Mutations in a minibinder against thioredoxin domain-containing protein 2

The binder covers a surface beside the Trp-Cys-Gly-Pro-Cys motif in the thioredoxin domain of human thioredoxin domain-containing protein 2. Loops there expose hydrophobic side chains and open backbone, with charged residues along the rim. All structures and binding outcomes described here are computed predictions, not measurements.

Target sequence: SKEGDILKPEEETMEFPEGDKVKVILSKEDFEASLKEAGERLVAVDFSATWCGPCRTIRPFFHALSVKHEDVVFLEVDADNCEEVVRECAIMCVPTFQFYKKEEKVDELCGALKEKLEAVIAELK

Starting binder, 89 residues: NRLRRILEEQGFVPLYRPKQRRIVLEIFRNLIREGKITSKEFIENTKKLEEIIKKLEKAKDEKEKERLHEEYAETAFKLILIVQEVRAQ

Modelled complex:
């Protein structure tokens, strides 16, 4: 898009912090390119689905972390729209958070566990 | 739905779409094959999950599909909890 992903369309009643940096991944190619573009930075990936209650609960927190940790790359993958990524990343449930450095998975967290999510990011960044 | 509420209280929900069900099963079978989880409960429930998936693939009745989806979710949830317990150790 010409303007990029500065603003996201509002489709639900939920609002996110202005200036958050969560990139929505729409394809395997987009996912792989995003891991490469991160360079030495930690990448935190939220595998999510719109029908998932716990996913909706933790999503604003994930977006808030993207503002707090400007040195970390934050990605969001909709498990129903990115089958190839789900298969390659071996996702069995949502939300699942996967953490990458230099394009390699270094950790994984299953479930809407806010304290654990923040602790893992702080440790690995 | 009572099952959905219980699953949401645990903070996650198993993937359940047709192609996703086979991906989930493959993950569990790989854990068994690689020797990473060897408990009888895990092996037996993985076999049960495969049978549920096979029935879902053949089911034509909407009421039967709904029942099988609930059985899938319950069985997959148990397996995922075991995986989490093993990984936490």
């Amino acid at each position: 898009s010409k303007e990029g992903d500065i603003l996201k369309p509002e489709e639900e009643t939920m609002e996110f912090p202005e200036g958050d940096k969560v990139k929505v991944i729409l394809s395997k190619e987009d996912f792989e390119a995003s891991l490469k573009e991160a360079g030495e930075r930690l990448v935190a990936v939220d595998f999510s689905a719109t029908w998932c209650g716990p996913c909706r609960t933790i999503r604003p927190f994930f977006h808030a972390l993207s503002v707090k940790h400007e040195d970390v790359v934050f990605l969001e993958v909709d498990a129903d729209n990115c089958e190839e990524v789900v298969r390659e990343c071996a996702i069995m449930c949502v939300p699942t958070f996967q953490f990458y450095k230099k394009e390699e998975k270094v950790d994984e967290l299953c479930g809407a566990l806010k304290e654990k999510l923040e602790a893992v990011i702080a440790e690995l960044k | 739905n009572r099952l959905r509420r219980i699953l949401e209280e645990q903070g996650f929900v198993p993937l359940y779409r047709p192609k996703q069900r086979r991906i989930v099963l493959e993950i569990f079978r790989n854990l068994i094959r690689e020797g990473k989880i060897t408990s009888k409960e895990f092996i037996e429930n993985t076999k049960k999950l495969e049978e549920i998936i096979k029935k879902l693939e053949k089911a034509k009745d909407e009421k039967e599909k709904e029942r099988l989806h609930e059985e899938y979710a319950e069985t997959a949830f148990k397996l995922i909890l075991i995986v989490q317990e093993v990984r936490a150790q």

The loop after the binder's first helix pairs with the target's backbone, while its second and fourth helices flank target Met92. Each design is made from and compared with the parent, the best sequence so far.

The first design carries L15H. In the binder's loop, Leu15 lies against target Trp51, Ile91, Met92 and Val94 and forms a backbone hydrogen bond with Met92. Predicted affinity falls sharply, and the mutation is dropped. Histidine keeps the backbone bond and reaches target Ala79 and Asp80, but leaves Trp51, Ile91 and Val94. Its hydrogen bond to Asp80 probably cannot repay the loss of hydrophobic cover.

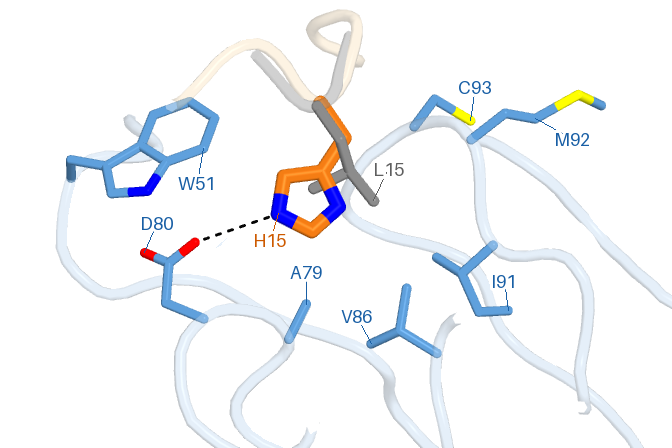
L15H near target Trp51, Asp80, Ile91 and Met92, with the old side chain gray, the new one orange and target residues blue. In every panel, a dashed line is a polar contact in that particular model; some don't hold up in repeat predictions, and the text doesn't count them.

The next design combines G11A, L15Q and Q20F. Binder Gly11 bonds to the backbone of target Ala112, Leu15 covers the hydrophobic patch, and Gln20 hydrogen-bonds to target Ala79 and Asp80. Predicted affinity is about unchanged, so the parent stays. Ala11 shifts to target Cys93 and Gln15 finds no lasting contact, but Phe20 spreads over target Trp51, Ala79, Val86, Ile91 and Val94. The ring may stand in for the missing leucine, though the mutations are not tested separately.

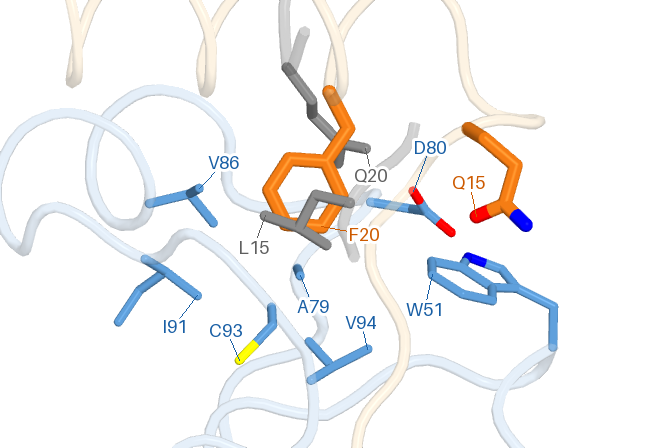
Q20F and L15Q with target Trp51, Ala79, Asp80, Val86, Ile91 and Val94.

E8W replaces a first-helix glutamate that only grazes target Pro54. Predicted affinity holds level, and the mutation is not kept. The tryptophan settles on no target residue, suggesting that a large hydrophobic group has little to bury itself against here.

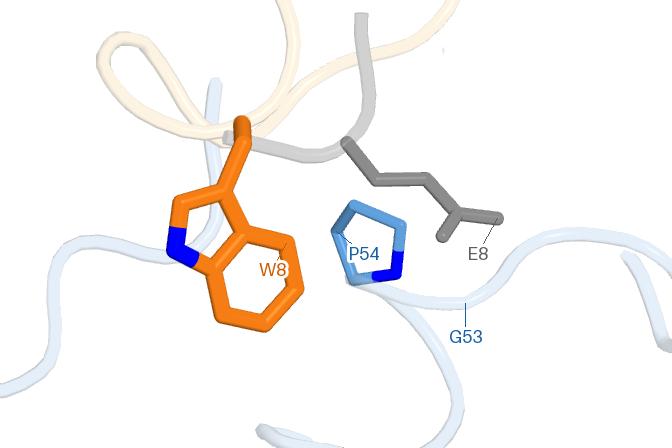
E8W with target Gly53 and Pro54.

G11A, L15Y and Y16P together alter the binder's loop, where Gly11 bonds to target Ala112, Leu15 fills the hydrophobic patch and Tyr16 leans on target Trp51. There is a large fall in predicted affinity, and the parent stands. The binder cannot be placed reliably, so no new contacts can be described. Proline may distort the loop or tyrosine may crowd the patch, but no single mutation can be blamed.

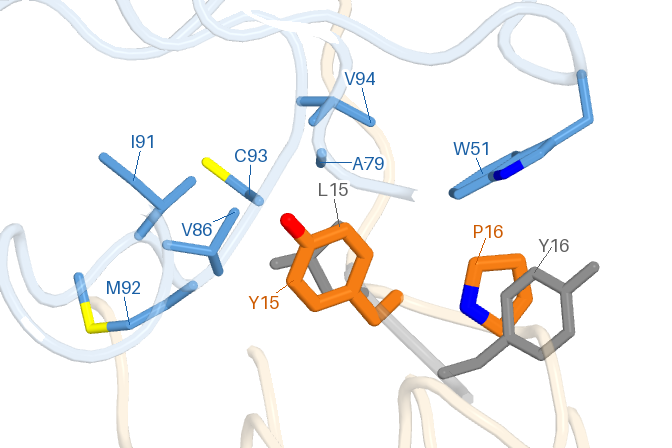
L15Y and Y16P with target Trp51, Ile91, Met92 and Val94.

In the binder's fourth helix, I80Y replaces an isoleucine resting on target Met92 and Cys93. Predicted affinity falls steeply, and isoleucine stays. Tyrosine retains both contacts and adds target Cys110, while binder Gln20 loses its bond to target Ala79 and binder Arg87 nears the like-charged target Lys105. The larger ring may push the binder out of its best fit.

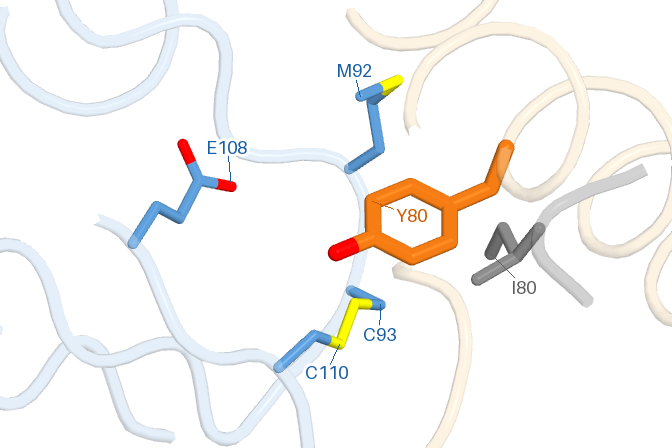
I80Y with target Met92, Cys93, Glu108 and Cys110.

K19R changes a second-helix lysine that touches target Glu83. Predicted affinity rises, and this design becomes the parent. Arginine keeps the contact and adds a salt bridge to the same glutamate. Since the charge is unchanged, the gain probably comes from the longer reach of the guanidinium group and its good geometry for pairing with a carboxylate.

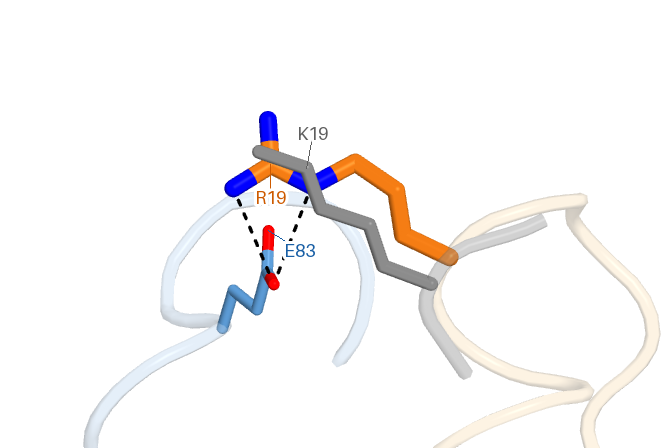
K19R with target Glu83.

V13L lengthens a loop residue that sits against target Trp51 and Pro54 and pairs with the backbone of target Val94. Predicted affinity hardly moves, and valine is retained. Leucine trades Pro54 for target Cys52 while preserving the other interactions, so either aliphatic side chain appears adequate.

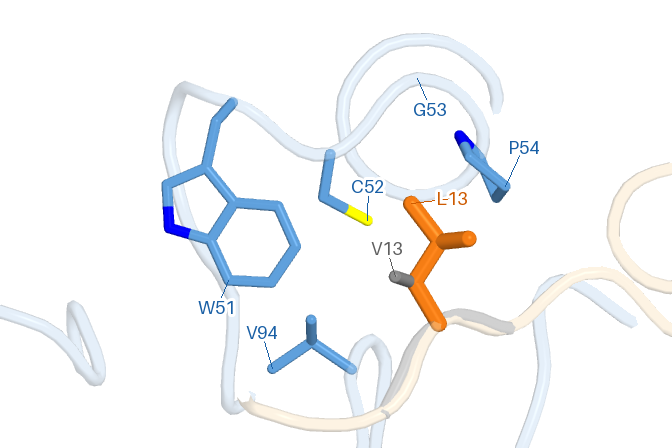
V13L with target Trp51, Cys52, Pro54 and Val94.

I23R puts a charge in the second helix, where isoleucine lies along target Glu83 and Arg87. Predicted affinity falls, leaving the parent in place. The new arginine touches target Val86 and bonds to the backbone of target Ile91, but sits close to the positive charge of target Arg87. Repulsion is a likely cost. Binder Gln20 and Val24 also lose their holds on target Asp80 and Met92, respectively.

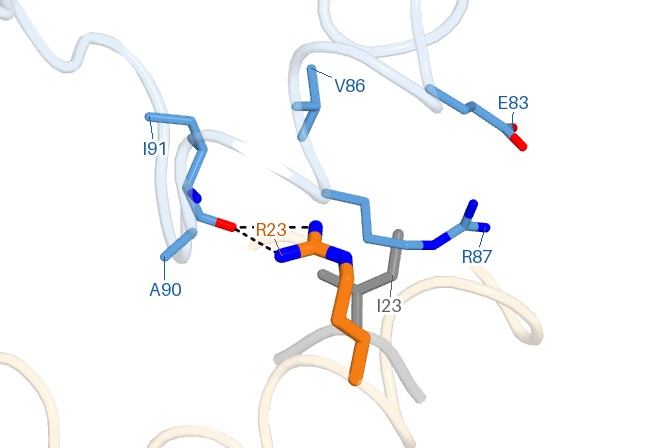
I23R with target Glu83, Val86, Arg87 and Ile91.

R4K exchanges a first-helix arginine that has no regular partner on the target. With predicted affinity about the same, it is not carried forward. Lysine has no partner either, as fits a position outside the interface.

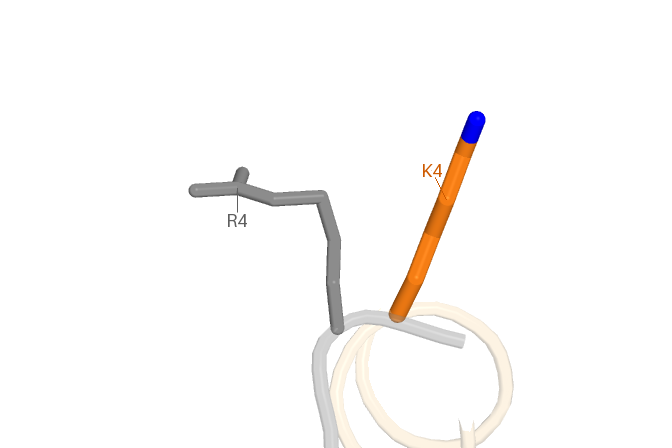
R4K, with no target residue near enough to draw.

Q10N shortens a first-helix glutamine that brushes target Gly111, Ala112 and Leu113. Predicted affinity stays level, and the parent is unchanged. Asn10 forms a backbone hydrogen bond with target Ala112, while binder Val13 slips off target Pro54 and binder Leu15 off target Trp51. These gains and losses may cancel.

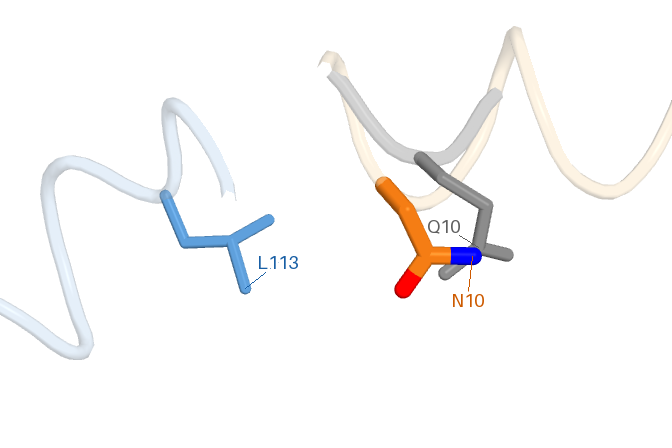
Q10N with target Leu113.

F12M replaces the loop phenylalanine that covers target Cys93 and Cys110. No real change in predicted affinity follows, and phenylalanine stays. Methionine covers both cysteines and also meets target Gly111, so the site seems to need hydrophobic bulk more than an aromatic ring.

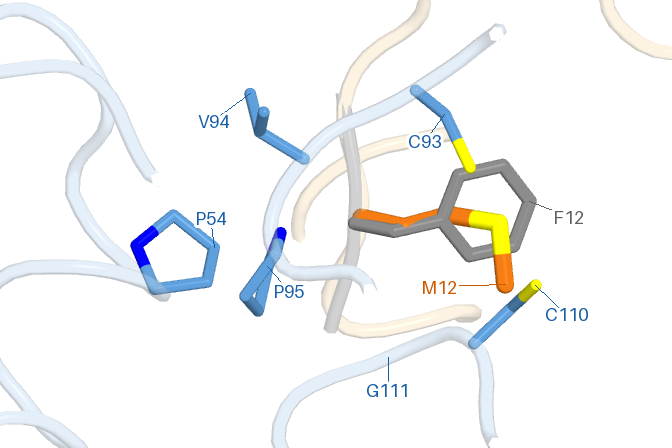
F12M with target Cys93, Cys110 and Gly111.

Q20M changes the second-helix glutamine that hydrogen-bonds to target Asp80 and the backbone of target Ala79. Predicted affinity falls, and the design is set aside. Methionine touches only target Glu83, and binder Val24 loses contact with target Met92. Unlike the earlier phenylalanine, methionine gives up the hydrogen bonds without covering the hydrophobic patch, which may account for the fall.

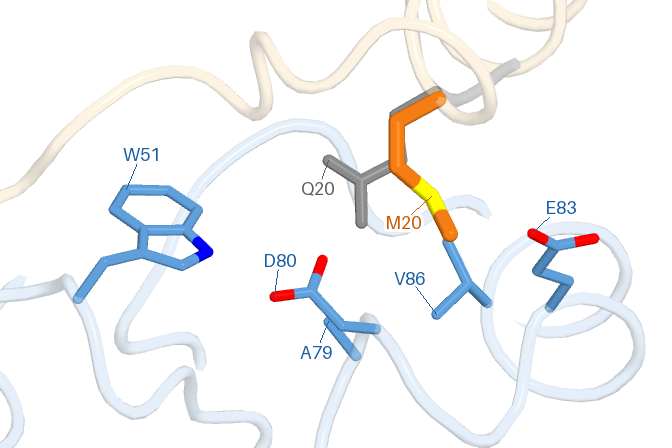
Q20M with target Ala79, Asp80 and Glu83.

Another design joins G11H, Q20Y and I23Q. In the parent, these positions meet target Ala112, Ala79 and Asp80, and Glu83 and Arg87, respectively. The result is a fall in predicted affinity, and none is kept. His11 holds Ala112 and adds target Pro54, Tyr20 bonds to Ala79 but not Asp80, and Gln23 bonds to the backbone of target Ile91. Binder Arg87 loses its salt bridge to target Glu108. The lost polar contacts may outweigh the new ones, but each mutation's share is unknown.

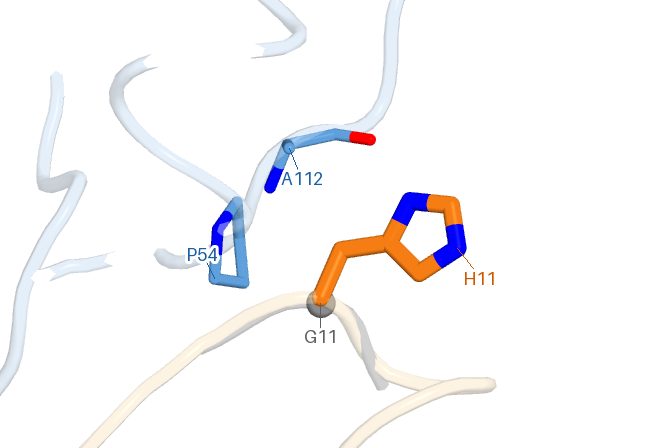
G11H with target Pro54 and Ala112.

L7I reshapes a first-helix leucine that makes no consistent contact with the target. Predicted affinity rises slightly, and L7I joins K19R in the parent. Isoleucine rests on target Pro54, perhaps because branching nearer the backbone suits the proline ring. Leucine makes this contact in some earlier designs without a gain, so the explanation is tentative.

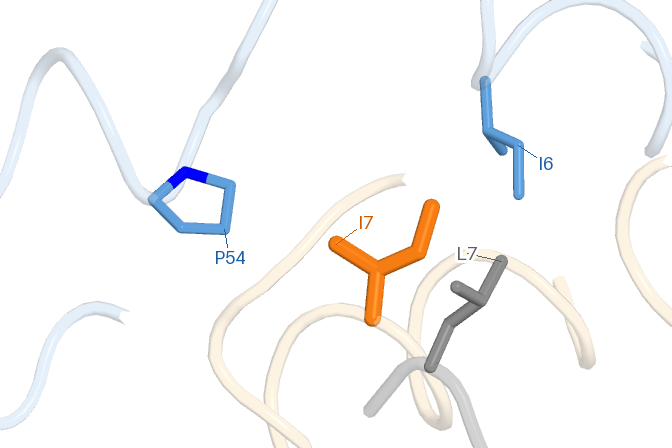
L7I with target Ile6 and Pro54.

R87K alters the binder's fourth-helix arginine, which forms a salt bridge with target Glu108. Predicted affinity is essentially unchanged, and arginine remains. Lysine makes the same bridge, so either positive residue seems to serve, although binder Glu26 loses its own bridge to target Arg87.

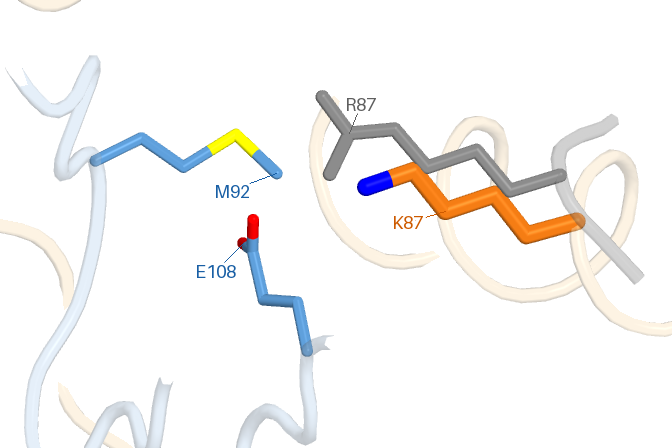
Binder R87K with target Met92 and Glu108.

I6L, F28A and Q84N are made together. Binder Ile6 has no stable target contact, Phe28 touches target Met92, and Gln84 touches target Cys110. Predicted affinity rises, and all three are carried forward. Leu6 still has no partner, Ala28 only skims Met92, and Asn84 stays on Cys110. These contacts do not explain the gain, and it cannot be assigned to any one mutation.

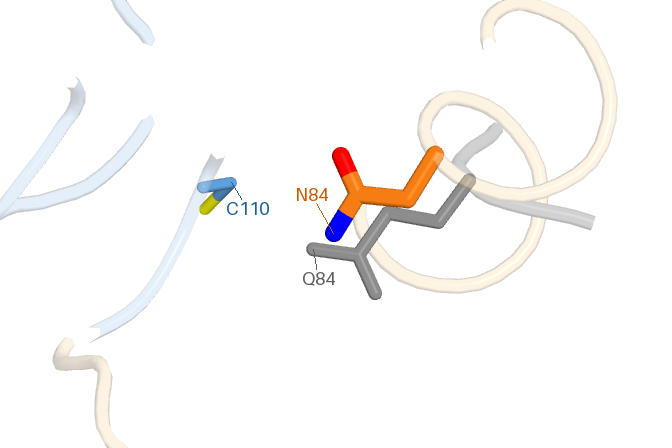
Q84N with target Cys110.

That design is the best overall. It carries I6L, L7I, K19R, F28A and Q84N, its modelled interface is confident, and its predicted affinity is far above that of the starting binder.

Final binder: NRLRRLIEEQGFVPLYRPRQRRIVLEIARNLIREGKITSKEFIENTKKLEEIIKKLEKAKDEKEKERLHEEYAETAFKLILIVNEVRAQ

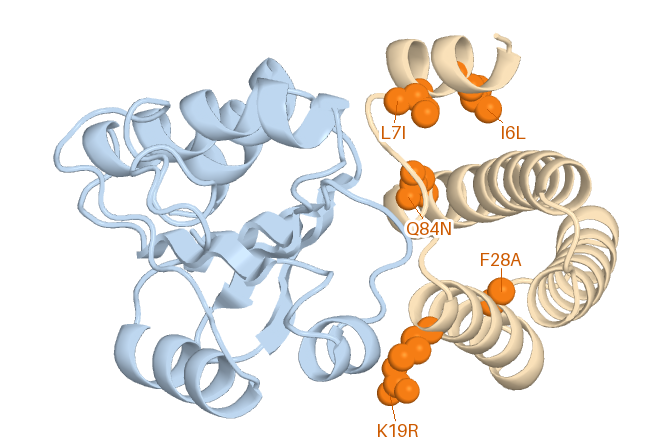
The final complex, with the target pale blue, the binder pale orange and side chains that differ from the start as orange spheres.

Against this target, the predictions favor a binder loop whose positions 11, 13 and 15 pair with the backbone of target Ala112, Val94 and Met92. Binder positions 12 and 13 accept more than one hydrophobic side chain, while Leu15 covers the target's Trp51, Ile91 and Val94 patch. Aliphatic residues at binder positions 24, 27, 80 and 83 surround target Met92, where a ring at binder position 28 appears dispensable. Binder Ile7 adds a little beside target Pro54.

At the rim, the predictions favor matched polar partners: binder Arg19 for target Glu83, binder Gln20 for target Ala79 and Asp80, and arginine or lysine at binder position 87 for target Glu108. The best design also keeps salt bridges from binder Arg17 to target Asp80 and from binder Glu26 to target Arg87. The predictions argue against leaving the hydrophobic patch uncovered, combining tyrosine and proline at binder positions 15 and 16, placing a bulky ring at binder position 80 or a positive charge at 23, and giving up the hydrogen bonds of binder Gln20 with nothing in return.